Designing a minibinder against a bacterial nucleotidyl transferase domain

The surface this binder covers combines a strand, neighbouring helices and loops, and offers aromatic rings, acidic side chains and exposed backbone. It belongs to a bacterial polymerase nucleotidyl transferase domain-containing protein.

Target sequence: MLKTAYKETEHAELKEAVEKLVTEYGPIKKIILFGSQARGQVDSYSDTDLIVIKEMDKSFVARQASLPFLPLPADVFVYTPQEFELMQKNENPFIINALSSSRVLYPL

The starting binder, 73 residues long: MRMTEEEFERLARLAREAAREIGIPESVADRYLEAWARGEARRDFSIALALLFMGLSDEEVRRNLVEFLERKQ

Backbone model:
């Protein structure tokens, strides 16, 4: 009972965060969940790790500064499609590790 | 997500260099470094992690940290 209710609450907050990003930070090409939450390690102290793929012509700092506040604690990594493709092609250790246990949350 | 000690030391060096470049005390950078170490100010922490993980050169990271510090002034 408690475990199920706890897990449903975290899923609801994550869904709300994705919806908020899509509506307020759009247009977005993709949102990817990675890290402990993607591996099913649901814990109120665990951070949510998100990669957001979005076209934009702003400095990395400026794109991050325009993110909306989300209903849960989250580390959000915003990359353009070109940056994301290059990081994968170059076997960037962060991206390769992130994608090894990840789940696409958007598009549905 | 948490920074390794090596990643934090690189960020710290570059943040202090960025502070010197724009003529503010390094203690200003140190306040952000402390907050980042504790995982506080989630947006600012995500910026630090993302900069470290993009595969940018030290010079590119430093330029981004200059912009970050300028926005906070």
């Amino acid at each position: 009972m408690l475990k199920t209710a706890y897990k449903e609450t975290e899923h609801a907050e994550l869904k709300e965060a994705v919806e908020k990003l899509v509506t307020e930070y759009g247009p977005i090409k993709k949102i990817i969940l990675f890290g402990s939450q993607a591996r099913g390690q649901v814990d109120s102290y665990s951070d949510t790790d998100l990669i957001v793929i979005k076209e934009m012509d702003k400095s990395f700092v400026a794109r991050q500064a325009s993110l909306p506040f989300l209903p849960l604690p989250a580390d959000v990594f915003v990359y353009t499609p070109q940056e994301f493709e290059l990081m994968q092609k170059n076997e960037n250790p962060f991206i390769i590790n992130a994608l090894s246990s990840s789940r696409v949350l958007y598009p549905l | 997500m948490r920074m390794t000690e090596e990643e934090f030391e690189r960020l710290a060096r570059l943040a202090r260099e960025a502070a010197r470049e724009i003529g503010i005390p390094e203690s200003v950078a140190d306040r952000y470094l402390e907050a980042w170490a504790r995982g506080e100010a989630r947006r600012d922490f995500s910026i630090a992690l993302a900069l470290l993980f993009m595969g940018l050169s030290d010079e590119e990271v430093r330029r981004n940290l200059v912009e970050f510090l300028e926005r906070k002034q």

The binder meets the target mainly through its third helix, with further contacts from its fourth helix and its N-terminus. All structures and changes in binding described here come from computation, not measurement. Each variant is made from, and compared with, the working design, meaning the best one so far.

Do M1D, F53I and F68D together improve predicted affinity? The binder's N-terminal M1 rests on target F34 and F94, F53 in helix 3 also lies against target F94, and F68 in helix 4 grazes target V61.

Prediction: No, affinity drops sharply, and the variant cannot be placed reliably on the target. Putting charges in place of two hydrophobic side chains may disturb the interface or the binder's fold, but no single replacement can be blamed.

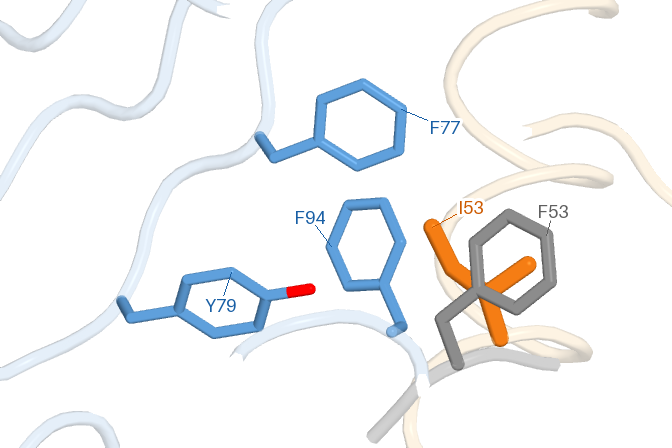
F53I, laid onto the earlier design's pose near target F77, Y79 and F94, with the old side chain gray, the new one orange and target residues blue. The close-ups each come from a single predicted structure, whose polar contacts are dashed; the description keeps to bonds found in a majority of the models.

Would the R43K variant improve on the working design? R43, in helix 3, hydrogen-bonds to the backbone of target A65 and L67 and leans on target F69.

Prediction: No, it is a setback, with no dependable binding pose. Lysine keeps the charge, so in this setting the broader hydrogen-bonding reach of arginine may matter.

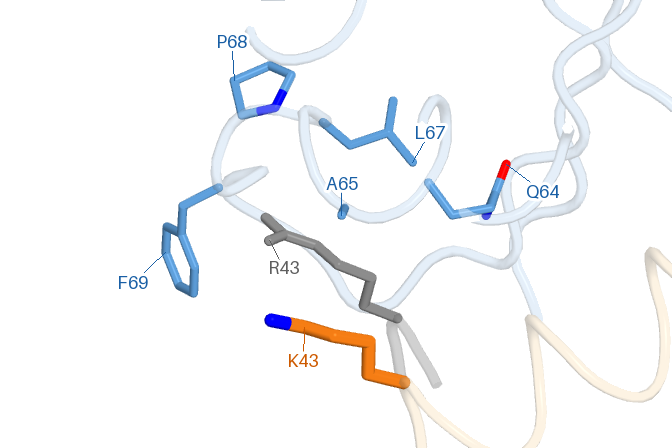
R43K beside target A65, L67 and F69.

Does I47L push modelled affinity up or down? I47 sits midway along helix 3, against target Q64.

Prediction: Down, and the binder's placement becomes uncertain. Leucine matches isoleucine in size but branches farther from the backbone, which suggests that shape counts here as well as hydrophobicity.

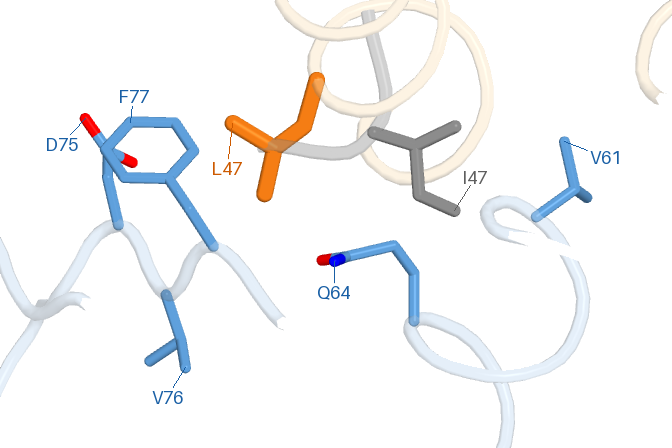
I47L among target V61, Q64, V76 and F77.

Does R43I improve expected affinity? It replaces the binder arginine that reaches the backbone of target A65 and L67 and touches target F69.

Prediction: No, affinity falls steeply, and no trustworthy pose emerges. An isoleucine side chain has neither charge nor hydrogen-bond donors, a plausible reason for a larger loss than with lysine.

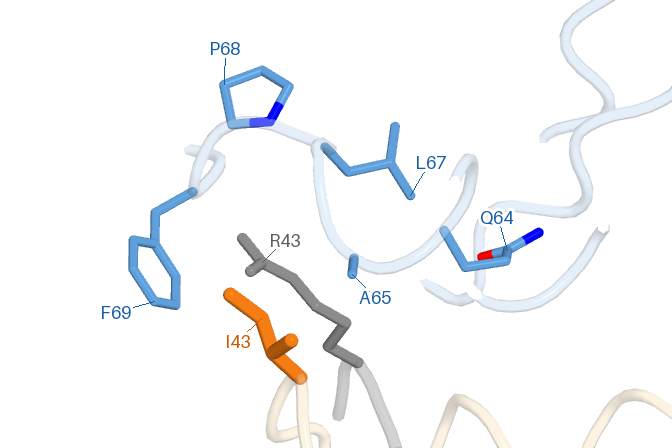
R43I, laid onto the earlier design's pose, near target A65, L67 and F69.

Would swapping in F53R give a better binder? F53, toward the end of helix 3, lies against target F94 and bonds through its own backbone to target N92.

Prediction: Yes, a large improvement, and this becomes the working design. R53 keeps both contacts. Binder S46 now nestles against target D75 and V76, and I47 against target F60, while some contacts lapse, including the bond from R43 to target A65. Arginine's long stem can cover a ring while its charged tip stays in water, and the helix may seat better as a result, though the contacts at this position do not themselves explain the gain.

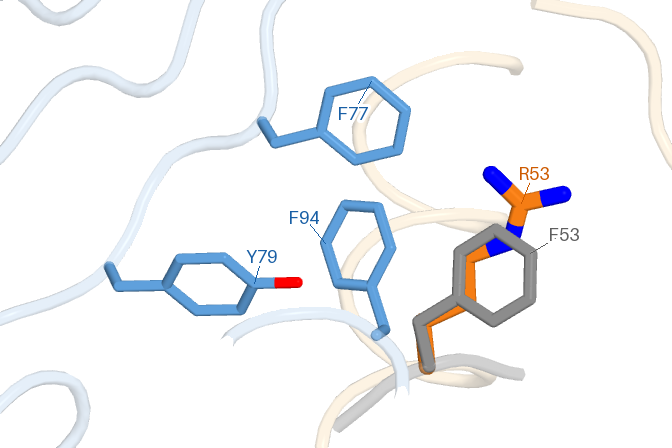
F53R next to target F77, Y79 and F94.

With R53 in place, does R43K move predicted affinity up or down? Binder R43 now bonds to the backbone of target L67 and rests against that residue and target F69.

Prediction: Far down, leaving no reliable pose. As before, positive charge alone seems unable to stand in for arginine when nothing else changes.

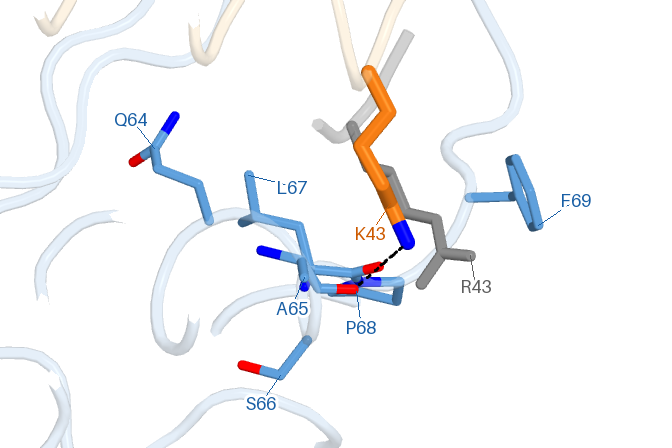
R43K alongside target Q64, L67, P68 and F69.

Does A48M improve computed affinity? A48, in helix 3, only brushes target F60.

Prediction: No, affinity is about steady, and the working design keeps alanine. M48 finds no lasting contact with the target. Elsewhere gains and losses may cancel: binder A50 picks up target F60, for example, while S46 loses its bond to the backbone of target V76.

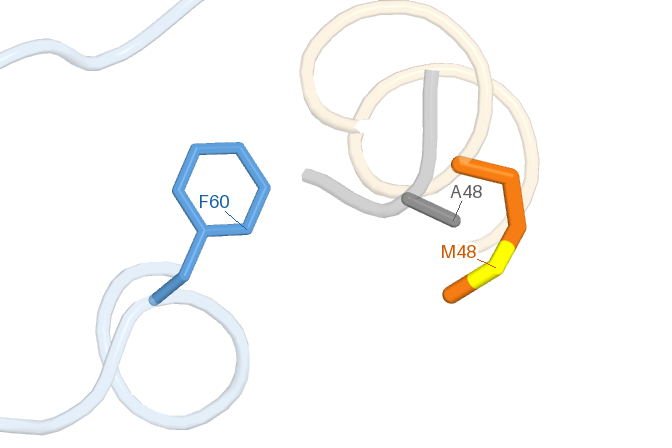
A48M near target F60.

Would a variant with D44T, A50V and R71Y be a step forward? In helix 3, D44 touches target F60 and A50 fits against target F77 and Y79. In helix 4, R71 meets target V61.

Prediction: No, a major setback, without a credible pose. Valine may be too bulky for the space alanine fills against the strand, but the other replacements could equally be responsible.

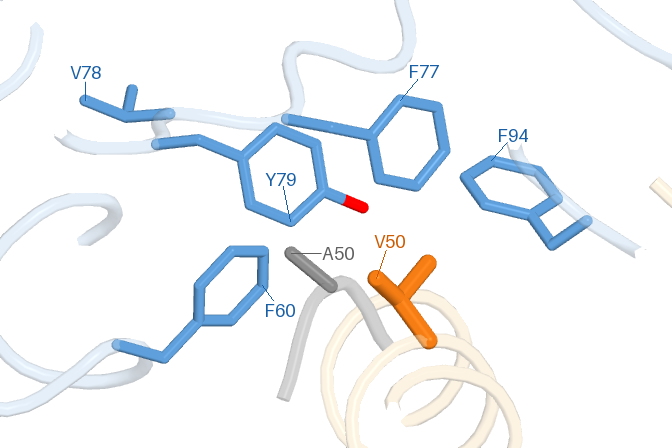
A50V among target F60, F77, V78 and Y79.

Which way do D44L and M54V push expected affinity? Binder D44 contacts target F60, while M54, at the end of helix 3, reaches target Y79, E83 and M87.

Prediction: Steeply down, and the bound arrangement is unresolved. Valine is shorter than methionine and less suited to a helix, so it may leave that patch unfilled, although this pair does not separate its effect from that of D44L.

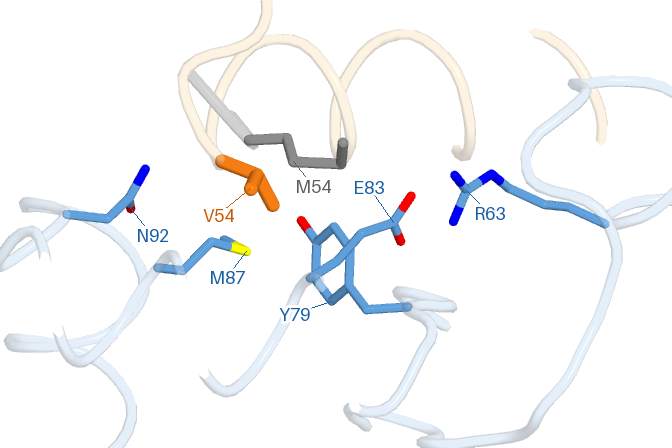
M54V, laid onto the earlier design's pose, by target Y79, E83 and M87.

Do R43A, D44M and S46R raise modelled affinity? Binder R43 bonds to the backbone of target L67, D44 touches target F60, and S46 sits against target D75 while bonding to the backbone of target V76.

Prediction: No, affinity drops a long way, with no convincing pose. Alanine cannot make arginine's hydrogen bond, and a large residue in place of serine probably crowds the strand. The share of each replacement is unknown.

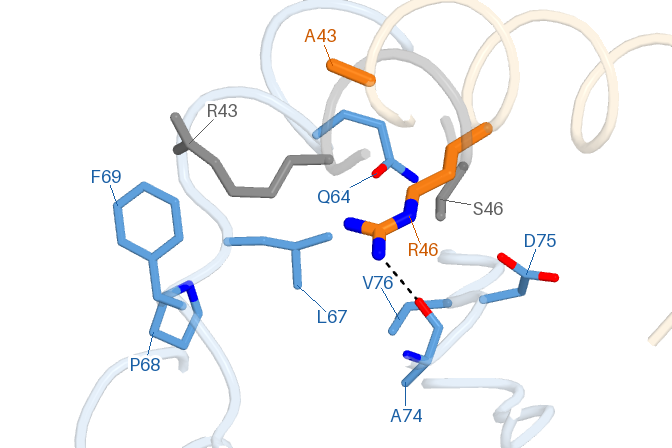
S46R and R43A with target L67, F69, D75 and V76.

Would trading the working design for the R43K, N64G and R71Q variant help? Binder R43 engages target L67 and F69. In helix 4, N64 lies against target F60 and bonds to its backbone, and R71 touches target V61.

Prediction: Yes, an improvement, and all three replacements carry forward. K43 keeps arginine's contacts, G64 scarcely reaches target F60, and Q71 stays on target V61 while adding a hydrogen bond to target Q64. That new bond may offset costs elsewhere, though this variant alone cannot assign credit. Lysine, unfavorable as a lone replacement, is tolerated in this company.

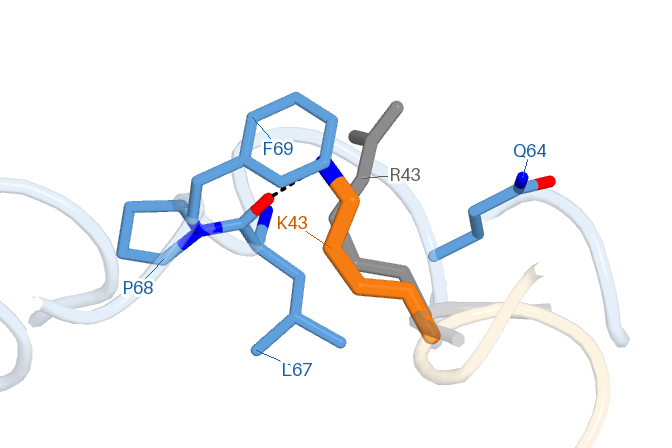
R43K facing target Q64, L67, P68 and F69.

Do D44L, L49V and F68W send predicted affinity up or down? Binder D44 now hydrogen-bonds to target Q64, L49 rests on target F77, and F68 on target F60.

Prediction: Down, so none is kept. L44 and W68 both lie against target F60, and V49 still meets target F77. The bond from D44 is gone, as is one from the backbone of binder M54 to target N92. The added hydrophobic surface may not repay those polar losses.

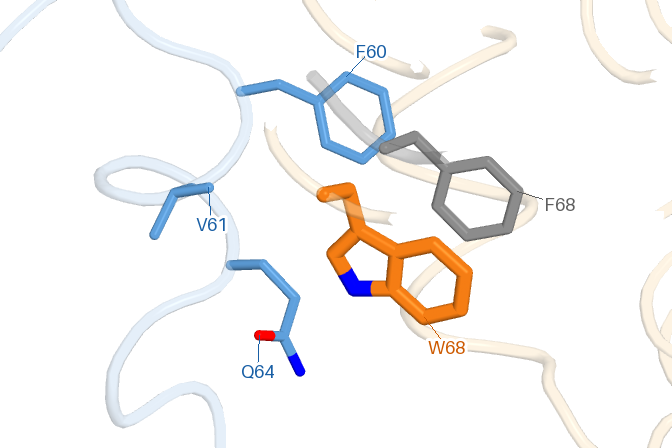
F68W beside target F60, V61 and Q64.

Do the reversions K43R and G64N improve computed affinity? Binder K43 bonds to the backbone of target L67 and touches target F69, while G64 makes only glancing contact with target F60.

Prediction: Yes, affinity improves, giving a new working design. R43 holds the same contacts as lysine, N64 regains its packing and backbone bond with target F60, and binder E67 gains both kinds of contact with target V61. Asparagine may also steady the helix better than flexible glycine, though the two reversions are not separated. This design differs from the earlier F53R working design only by R71Q, so the net gain since then points to that glutamine.

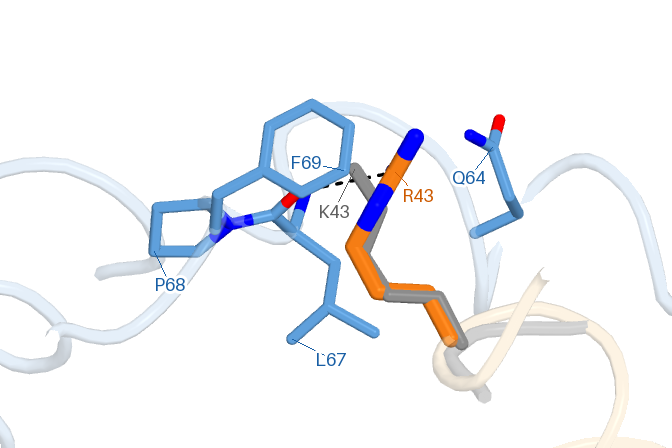
K43R near target Q64, L67, P68 and F69.

Would R53S with E67Y make a better binder? Binder R53 covers target F94 and bonds through its backbone to target N92. E67, in helix 4, hydrogen-bonds to the backbone of target F60 and V61.

Prediction: No, a severe setback, and no pose can be trusted. Serine is probably too short to cover the ring, and tyrosine is a poor substitute for a carboxylate accepting backbone hydrogen bonds at the start of a target helix. Either loss could account for the result.

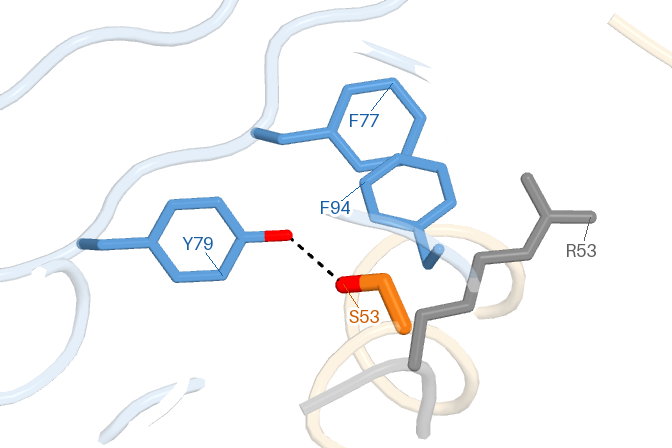
R53S by target F77, Y79 and F94.

Does D44L on its own push expected affinity up or down? In the current working design, D44 only skims target F60 and Q64.

Prediction: Down, so aspartate stays. L44 settles against both residues and binder I47 reaches target V78, but E67 loses its bond to the backbone of target V61. More packing is not always better, and here it may nudge the binder away from a useful hydrogen bond.

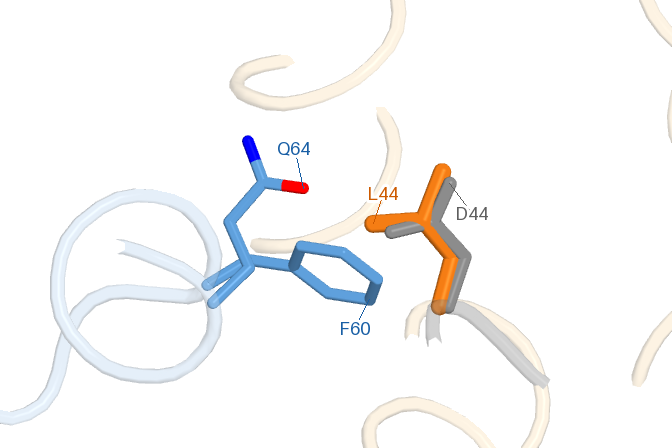
D44L with target F60 and Q64.

Do N64L and E67Y improve modelled affinity? Both positions lie in helix 4, where N64 bonds to the backbone of target F60, and E67 to that of target F60 and V61.

Prediction: No, affinity drops heavily, and the binder has no well-defined placement. Losing these backbone partners is a likely cause. Both variants containing E67Y fare badly, but neither tests it alone.

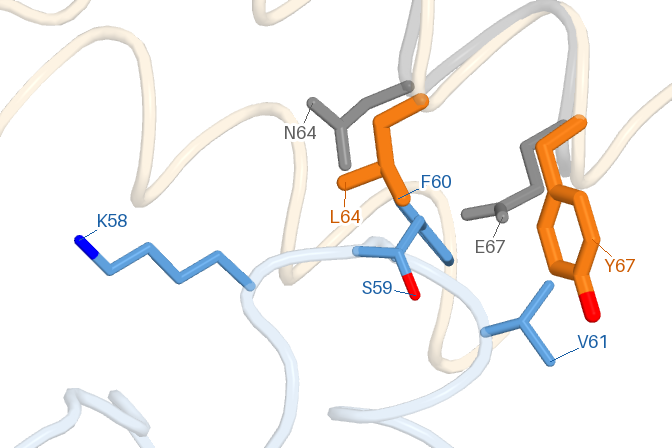
E67Y and N64L, laid onto the earlier design's pose, near target S59, F60 and V61.

Would the I47M and L51Y variant outdo the working design? Binder I47 and L51, a turn apart on helix 3, both press against target F60 and R63, and I47 also meets target Q64.

Prediction: No, a large setback, with the pose left in doubt. A longer chain and a bulky ring may overfill a patch that is already snug, though their separate effects are unknown.

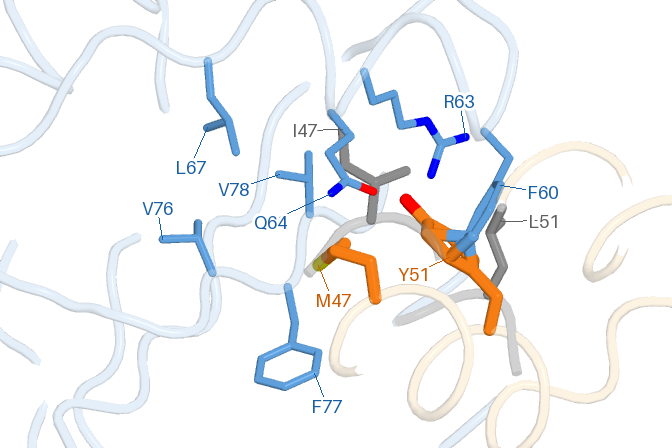
I47M and L51Y among target F60, R63, Q64 and V78.

The best design overall carries F53R and R71Q and is predicted to bind far better than the start.

Its sequence: MRMTEEEFERLARLAREAAREIGIPESVADRYLEAWARGEARRDFSIALALLRMGLSDEEVRRNLVEFLEQKQ

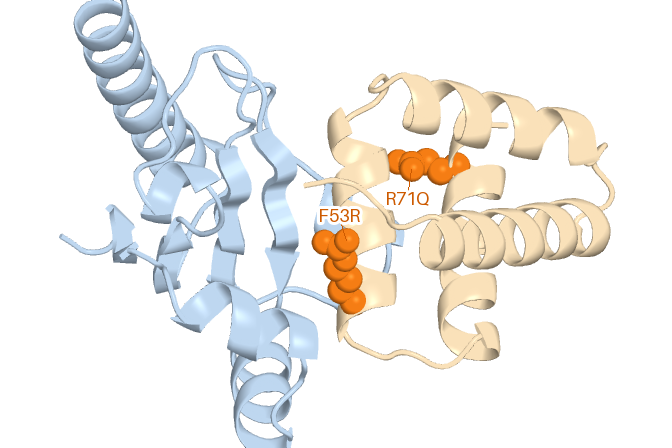
The whole final complex, with the target pale blue, the binder pale orange and the side chains that differ from the start as orange spheres.

The predictions favor a closely fitted third helix with polar anchors around it. Binder I47 and L51 supply aliphatic packing against target F60 and R63, L49 and the small A50 cover target F77, and the long, flexible M54 reaches target Y79, E83 and M87. A small hydrogen-bonding residue, S46, suits the target strand. Arginine appears in three roles: R42, never varied, forms salt bridges with target D47 and D75, R43 bonds to the backbone of target L67, and R53 does much better than phenylalanine beside target F94. On helix 4, the favored side chains are polar, with N64 and E67 engaging the backbone around target F60, and Q71 able to reach target Q64.

The same predictions argue against isoleucine or a lone change to lysine at binder position 43, and against leucine at 44 or 47, while methionine at 48 offers no clear gain. With less certainty, because the replacements come in groups, they also discourage added bulk at 46, 50 and 51, short side chains at 53 and 54, and hydrophobic or aromatic residues in place of the hydrogen-bonding ones at 64 and 67.